The target is an Agenet domain-containing protein from asterids, and the sequence used here may represent a single domain of it. The site considered is made of several loops and neighbouring strands, where aromatic and aliphatic side chains lie among many acidic ones.

Target sequence: MASTGEDATIQYFEKGAAVEISSNDEGFRGSWFEGTVIRPPSETTTSISSRSKRNSVRNQYNKNKKNTLRVLVEYKNLMEDEAGTKRLREELDLVQLRPPPPGEKLQSFKFNEEVDAYYNEGWWEGVVTGVLGNGMYSVFFRGNREQIDFKASQLRLHREWVKGKWIPPLEDVPPLELEHDEVRRF

Starting design, a 63-residue minibinder: MERELEKKKEAAVKFFRERGVPVEEEDLKIFKEGNGLRFFLRNKELPKRVEALLRRYFRRFFR

A model of the two together, with the target as the first chain:
């Protein structure tokens, strides 16, 4: 029987799994940062403080009745220290994580297509507002209402990860899997 | 001495404004602590992720 807060996506976040990390910090909405799972999803008692018999059992159990799964991650490109000797680690809610989107074969984009643009050490959601030629595109960012030009190599198709499913669905599923399931067409 | 921190405060304002966050220099406080800096925006310490991004941003200005 599944517990409250358990998600069909837990299997994607085993130790060592590549992930993308979202942020609700002011100015960072719509961004995704790359990282790796250090400690898989577990209940709220599992931070770096691993003393299972915590100081006050009564109070800790009451606070932990809220079923929030936490994941310890390590960022690929962000450091804890100014000297850059140790990658940043954070304990985050499971809902802040997703697996990396699948690679796309296409390196071209259309007007009005939703994309993520890579800059400022992460992926930022925007929409294509100009197809400039020579593999260049204008992208508009709704959050700060800026328009910036990018090379195709800095862009990817925008996808959402919701309850274990990509939106839009993965239309580039290899044909071999479609041969076995006639119901997969819709 | 304080000039270094003032330049970093100016850079931090630019960092946030580039991300659509309306920030003035008076909103930011930077304190030296040991071998590093602690950053506060409107009296709340910045999340570690934001501080890490800000430190990388400083490398662009103070190579």
């Amino acid at each position: 029987m599944a517990s409250t807060g358990e998600d069909a996506t837990i299997q994607y976040f085993e130790k060592g799994a590549a992930v993308e990390i979202s942020s609700n910090d002011e100015g960072f909405r719509g961004s995704w940062f790359e990282g790796t799972v250090i400690r898989p999803p577990s209940e709220t008692t599992t931070s770096i403080s691993s003393r299972s018999k915590r100081n006050s059992v009564r109070n800790q159990y009451n606070k932990n009745k809220k079923n929030t799964l936490r994941v310890l991650v390590e960022y690929k490109n962000l450091m804890e220290d100014e000297a850059g000797t140790k990658r940043l680690r954070e304990e985050l809610d499971l809902v802040q994580l997703r697996p990396p989107p699948p690679g796309e074969k296409l390196q071209s984009f259309k007007f009005n297509e939703e994309v993520d643009a890579y800059y400022n050490e992460g992926w930022w959601e925007g929409v294509v507002t100009g197809v400039l030629g020579n593999g260049m595109y204008s992208v508009f960012f709704r959050g700060n209402r800026e328009q910036i030009d990018f090379k195709a190599s800095q862009l990817r198709l925008h996808r959402e990860w919701v309850k274990g499913k990509w939106i839009p669905p993965l239309e580039d599923v290899p044909p071999l899997e479609l041969e076995h399931d006639e119901v997969r067409r819709f | 001495m304080e000039r270094e921190l003032e330049k970093k405060k100016e850079a931090a304002v630019k960092f946030f404004r580039e991300r659509g966050v309306p920030v003035e220099e008076e909103d930011l406080k930077i304190f030296k602590e040991g071998n590093g800096l602690r950053f506060f925006l409107r009296n709340k310490e910045l999340p570690k992720r934001v501080e890490a991004l800000l430190r990388r941003y400083f490398r662009r200005f103070f190579r």

All structures and effects on binding are computed rather than measured, and reflect how favorable each predicted interface appears.

The first variant carries L53V, in the binder's second helix. The starting design has no reliably modelled position on the target, so the leucine's contacts are unknown. Engineered into this design, L53V is predicted to tighten binding, and it is kept. The valine rests against target F28, F33 and L78, which suggests that its shorter side chain fits this hydrophobic patch better.

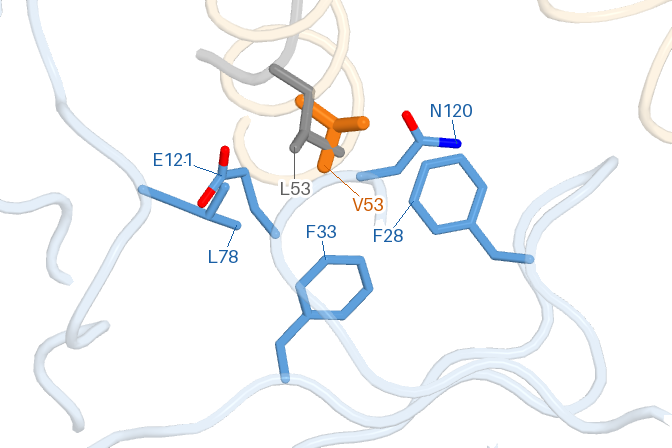
L53V near target F28, F33 and L78, with the old side chain in gray, the new one in orange and target residues in blue. These views use one predicted model apiece and draw its polar contacts as dashes; the text follows the consensus of the predictions, so the two can differ.

V21G removes a binder loop side chain that lies against target E26. Compared with the best design so far, the variant is at a disadvantage in predicted binding and is dropped. It has no dependable pose, perhaps because glycine both gives up the contact and loosens the loop.

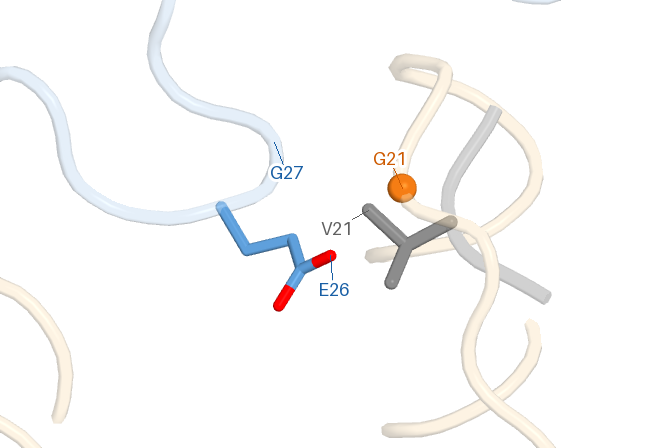
V21G beside target E26 and G27.

R19M/V53A/R56Q alters both helices. Binder R19 touches target G27 and W124, V53 occupies the hydrophobic patch, and R56 forms a salt bridge with target E121 and a hydrogen bond to the N77 backbone. Together, the replacements are expected to lower affinity, and none is retained. The binder's placement becomes uncertain. Alanine may underfill the patch, although no single replacement can be blamed.

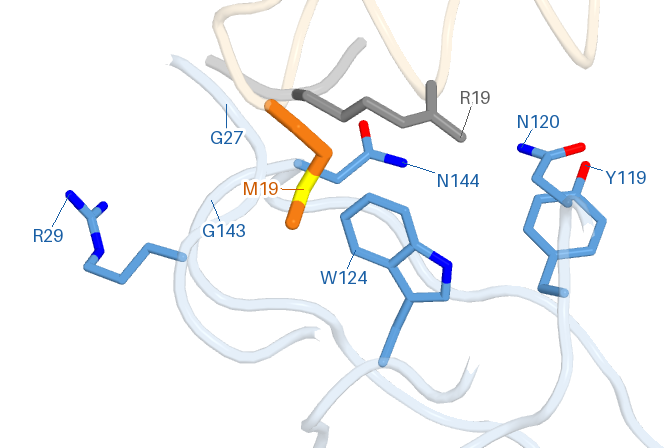
R19M among target G27, W124 and N144.

In F15V/K48R/R49E, the first replacement affects a first-helix residue that contacts target F28. In the second helix, K48 grazes target L88 and E90, while R49 touches target S23, forms salt bridges with D25 and E90, and hydrogen-bonds to Y75. The variant's computed affinity is far lower than that of the best design so far, and it is discarded. No clear pose emerges. Lost aromatic packing and a new negative charge among target carboxylates are both plausible causes.

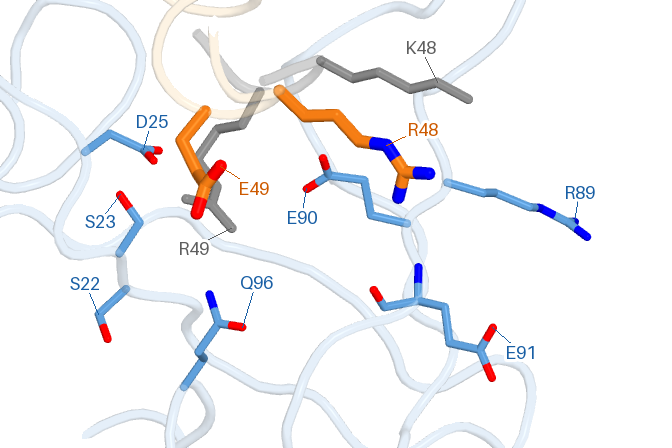
R49E and K48R, laid onto the earlier design's pose, near target S23, D25 and E90.

R49L exchanges the same arginine, with its salt bridges and hydrogen bond, for a nonpolar residue. The replacement tightens modelled binding and is carried forward. Leucine settles against target F33 and Y75. Elsewhere, binder R55 gains contact with target D81, binder L37 leaves target E82, and binder R56 loses its bond to target N77. Covering the aromatic rings is apparently worth more than the polar interactions, which must compete with water.

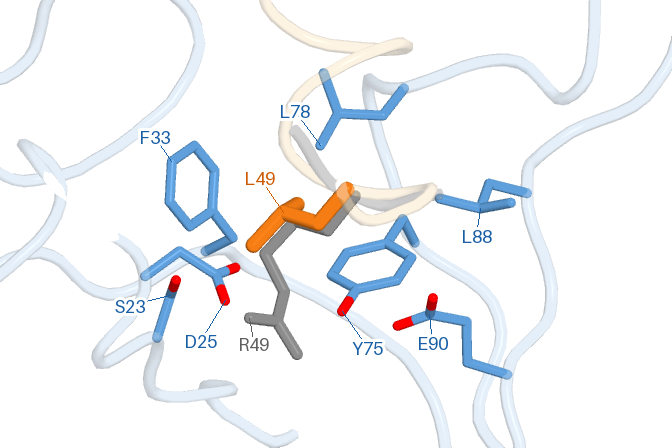
R49L with target D25, F33, Y75 and E90.

F15I puts a branched aliphatic side chain in place of the binder ring that meets target F28. In predicted binding, the advantage goes to the best design so far by a wide margin, so F15 stays. The variant cannot be placed with confidence, suggesting that this contact needs phenylalanine's reach or flat face as well as its hydrophobicity.

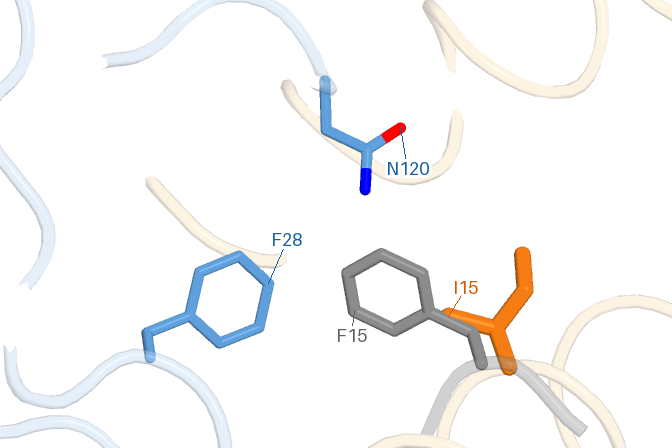
F15I next to target F28 and N120.

V50P changes a second-helix residue that touches target D25 and F28. It is expected to lower affinity sharply and is not adopted. No reliable complex results. Proline lacks a backbone amide hydrogen and may distort the helix where it faces the target.

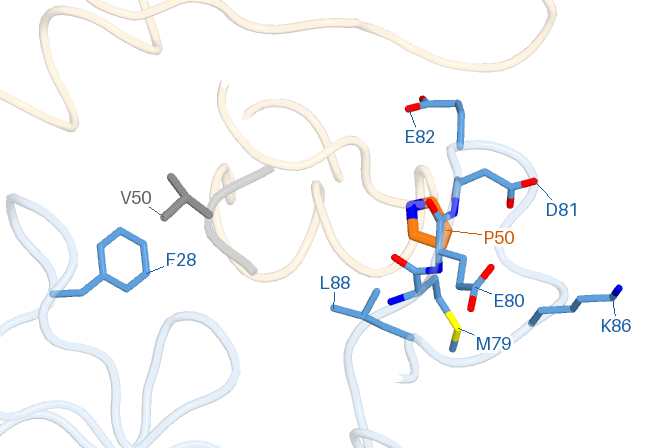
V50P, superimposed on the earlier design's pose, with target residues including F28 and L88.

V21R/V50I/V53P replaces three binder valines: one beside target E26, one against D25 and F28, and one in the hydrophobic patch. Modelled affinity is far lower than for the best design so far, and the valines remain. The binder again lacks a settled position. A proline within the second helix is a likely cause, but its effect cannot be separated from the others.

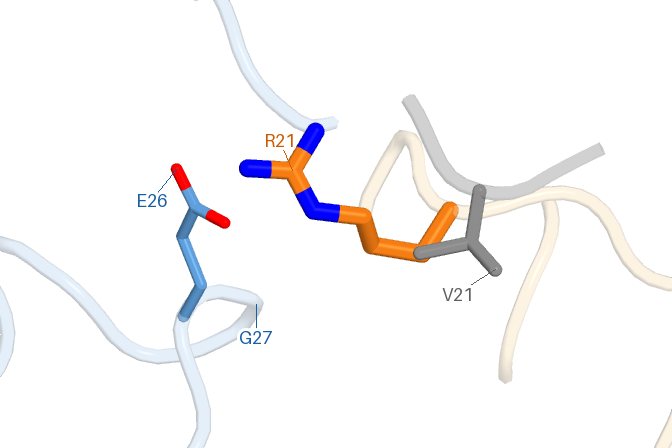
V21R beside target E26 and G27.

R55M replaces a second-helix arginine that hydrogen-bonds to the backbone of target M79 and E80 and lies against D81 and E82. Introduced into the best design so far, it is predicted to strengthen binding and is kept. Methionine contacts target E82, as does binder L37 once more, while binder N35 forms a backbone-to-backbone hydrogen bond with that residue. Binder F15 also reaches target N120. The smaller side chain may let the acidic target loop settle more closely against the binder.

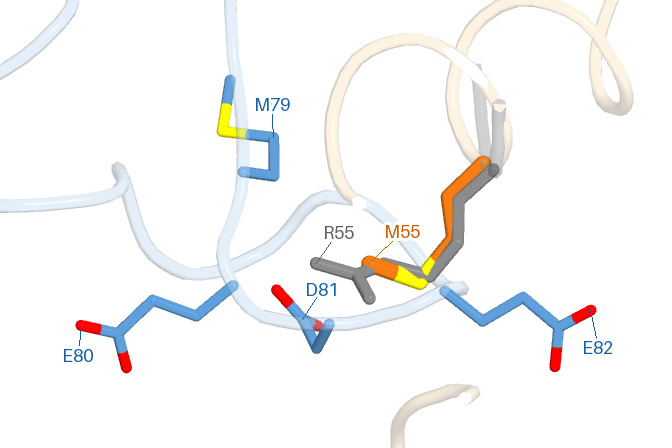
R55M along target M79, E80, D81 and E82.

R60N shortens a second-helix residue that hydrogen-bonds to target N120. The predicted result against the best design so far is roughly a tie, and R60 is retained. Asparagine makes no persistent target contact, but binder R56 regains its bond to the target N77 backbone. Either this compensates, or the bond to N120 contributes little.

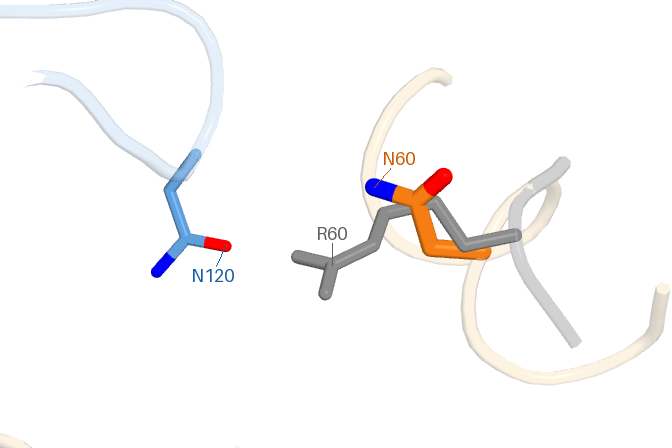
R60N near target N120.

E18S lies in the first helix, where the glutamate makes a backbone hydrogen bond to target N144 and sits close to target E146. The replacement is expected to raise affinity and joins the design. Serine preserves the hydrogen bond, although binder F15 loses contact with target N120. Relief of repulsion between the two glutamates is the likely benefit.

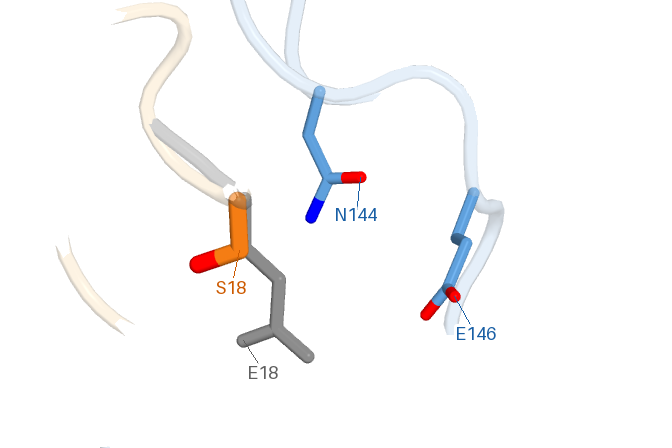
E18S with target N144 and E146.

R19I changes the neighbouring binder arginine, which touches target G27 and W124 and hydrogen-bonds to the G27 backbone. Computed affinity is about the same as that of the best design so far, which therefore stands. Isoleucine contacts target G27, F28 and W124, binder F15 returns to target N120, and binder R60 forms a salt bridge with target E121. These gains may simply balance the lost hydrogen bond.

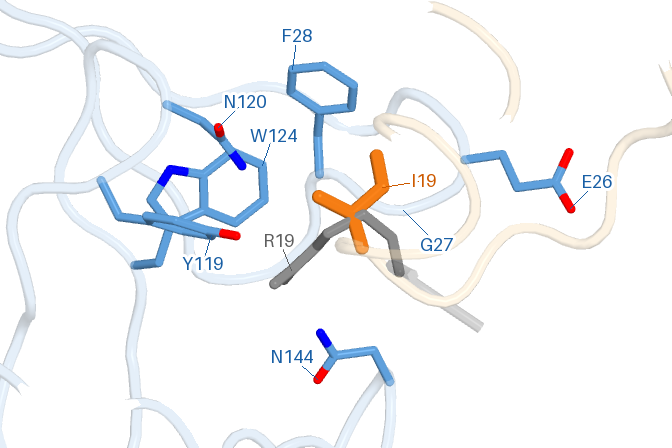
R19I among target G27, F28 and W124.

P47F replaces the loop proline that precedes the second helix and rests on target D25. It is predicted to weaken binding greatly and is rejected. The variant has no trustworthy pose. The proline may shape the entry into the helix, or phenylalanine may be too bulky here.

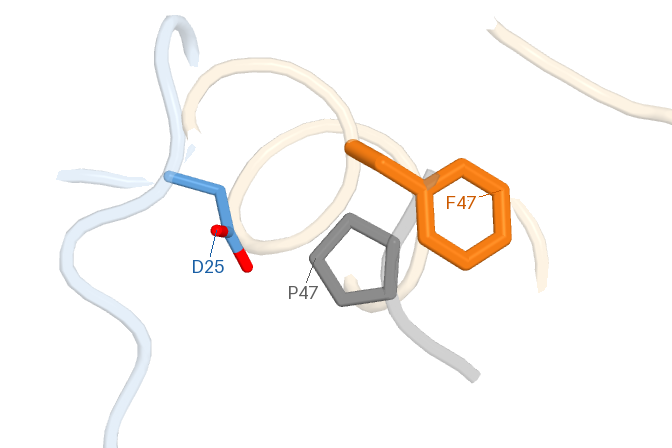
P47F, laid onto the earlier design's pose, beside target D25.

K48R, now on its own, changes a binder lysine that contacts target L88 and E90. In modelled binding, the variant and the best design so far come out about level, so lysine stays. Arginine touches only target L88, and the position seems to tolerate either long, basic side chain.

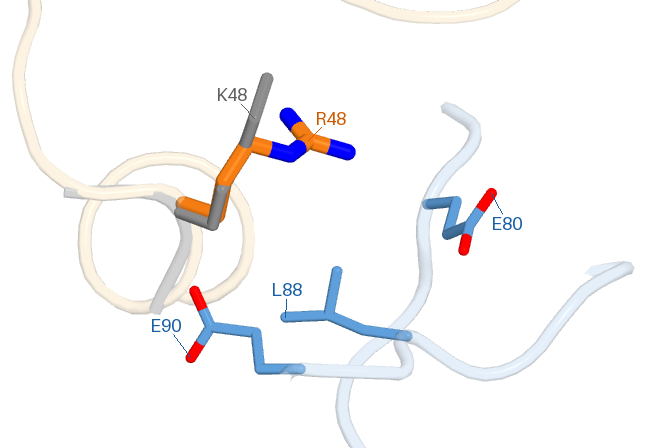
K48R near target E80, L88 and E90.

R19I/R56A/R59K replaces three binder arginines. R19 meets target G27 and W124, R56 forms a salt bridge with target E121, and R59, in the second helix, hydrogen-bonds to the target A83 backbone. The combination is expected to raise affinity and is adopted. I19 adds contact with target F28, A56 still touches target E121, and K59 bonds to the target E82 backbone. Binder R60 pairs with target E121 and binder F15 regains target N120, while binder L49 loses a contact with target F28. Because R19I alone is neutral, the gain probably involves R56A, R59K or an interplay among the replacements.

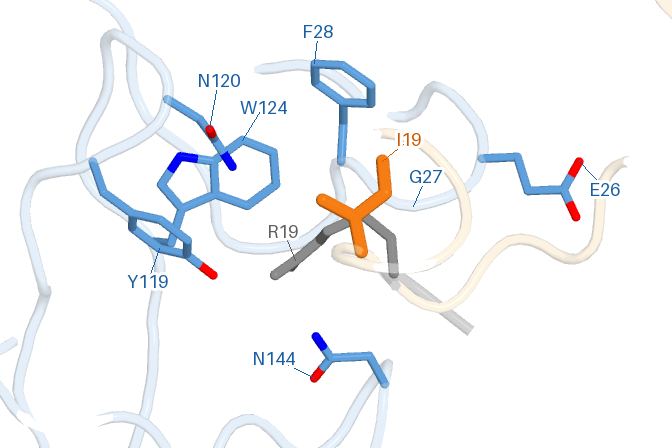
R19I, from R19I/R56A/R59K, with target G27, F28 and W124.

The best design overall carries E18S/R19I/R49L/L53V/R55M/R56A/R59K. It has a confidently modelled interface and is predicted to bind far better than the starting design.

Final sequence: MERELEKKKEAAVKFFRSIGVPVEEEDLKIFKEGNGLRFFLRNKELPKLVEAVLMAYFKRFFR

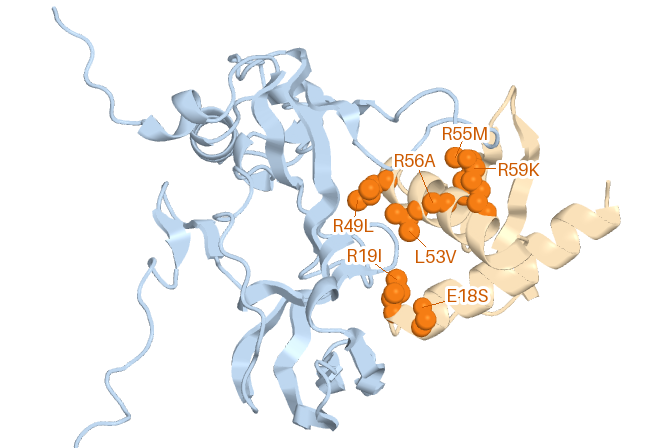
The final complex, with the target in pale blue, the binder in pale orange and side chains that differ from the start as orange spheres.

The predictions favor a binder that covers target F28, F33, Y75 and L78 with closely fitting nonpolar side chains: phenylalanine at binder position 15, leucine at 49 and valines at 50 and 53. Isoleucine at 19 extends this surface to target W124, though without a benefit on its own. Around this core, they favor methionine at 55 against target E82, supported by binder N35 and L37, and a small neutral residue at 18 near target E146. Basic residues at binder positions 8, 59 and 60 supply polar contacts, but the target's acidity does not make arginine the preferred choice everywhere, and positions 48 and 60 tolerate the replacements tried. The predictions disfavor proline within the second helix, glycine at 21, isoleucine at 15 and a bulky ring in place of P47. Less certainly, since these come only in combinations, they also argue against alanine at 53 and a negative charge at 49.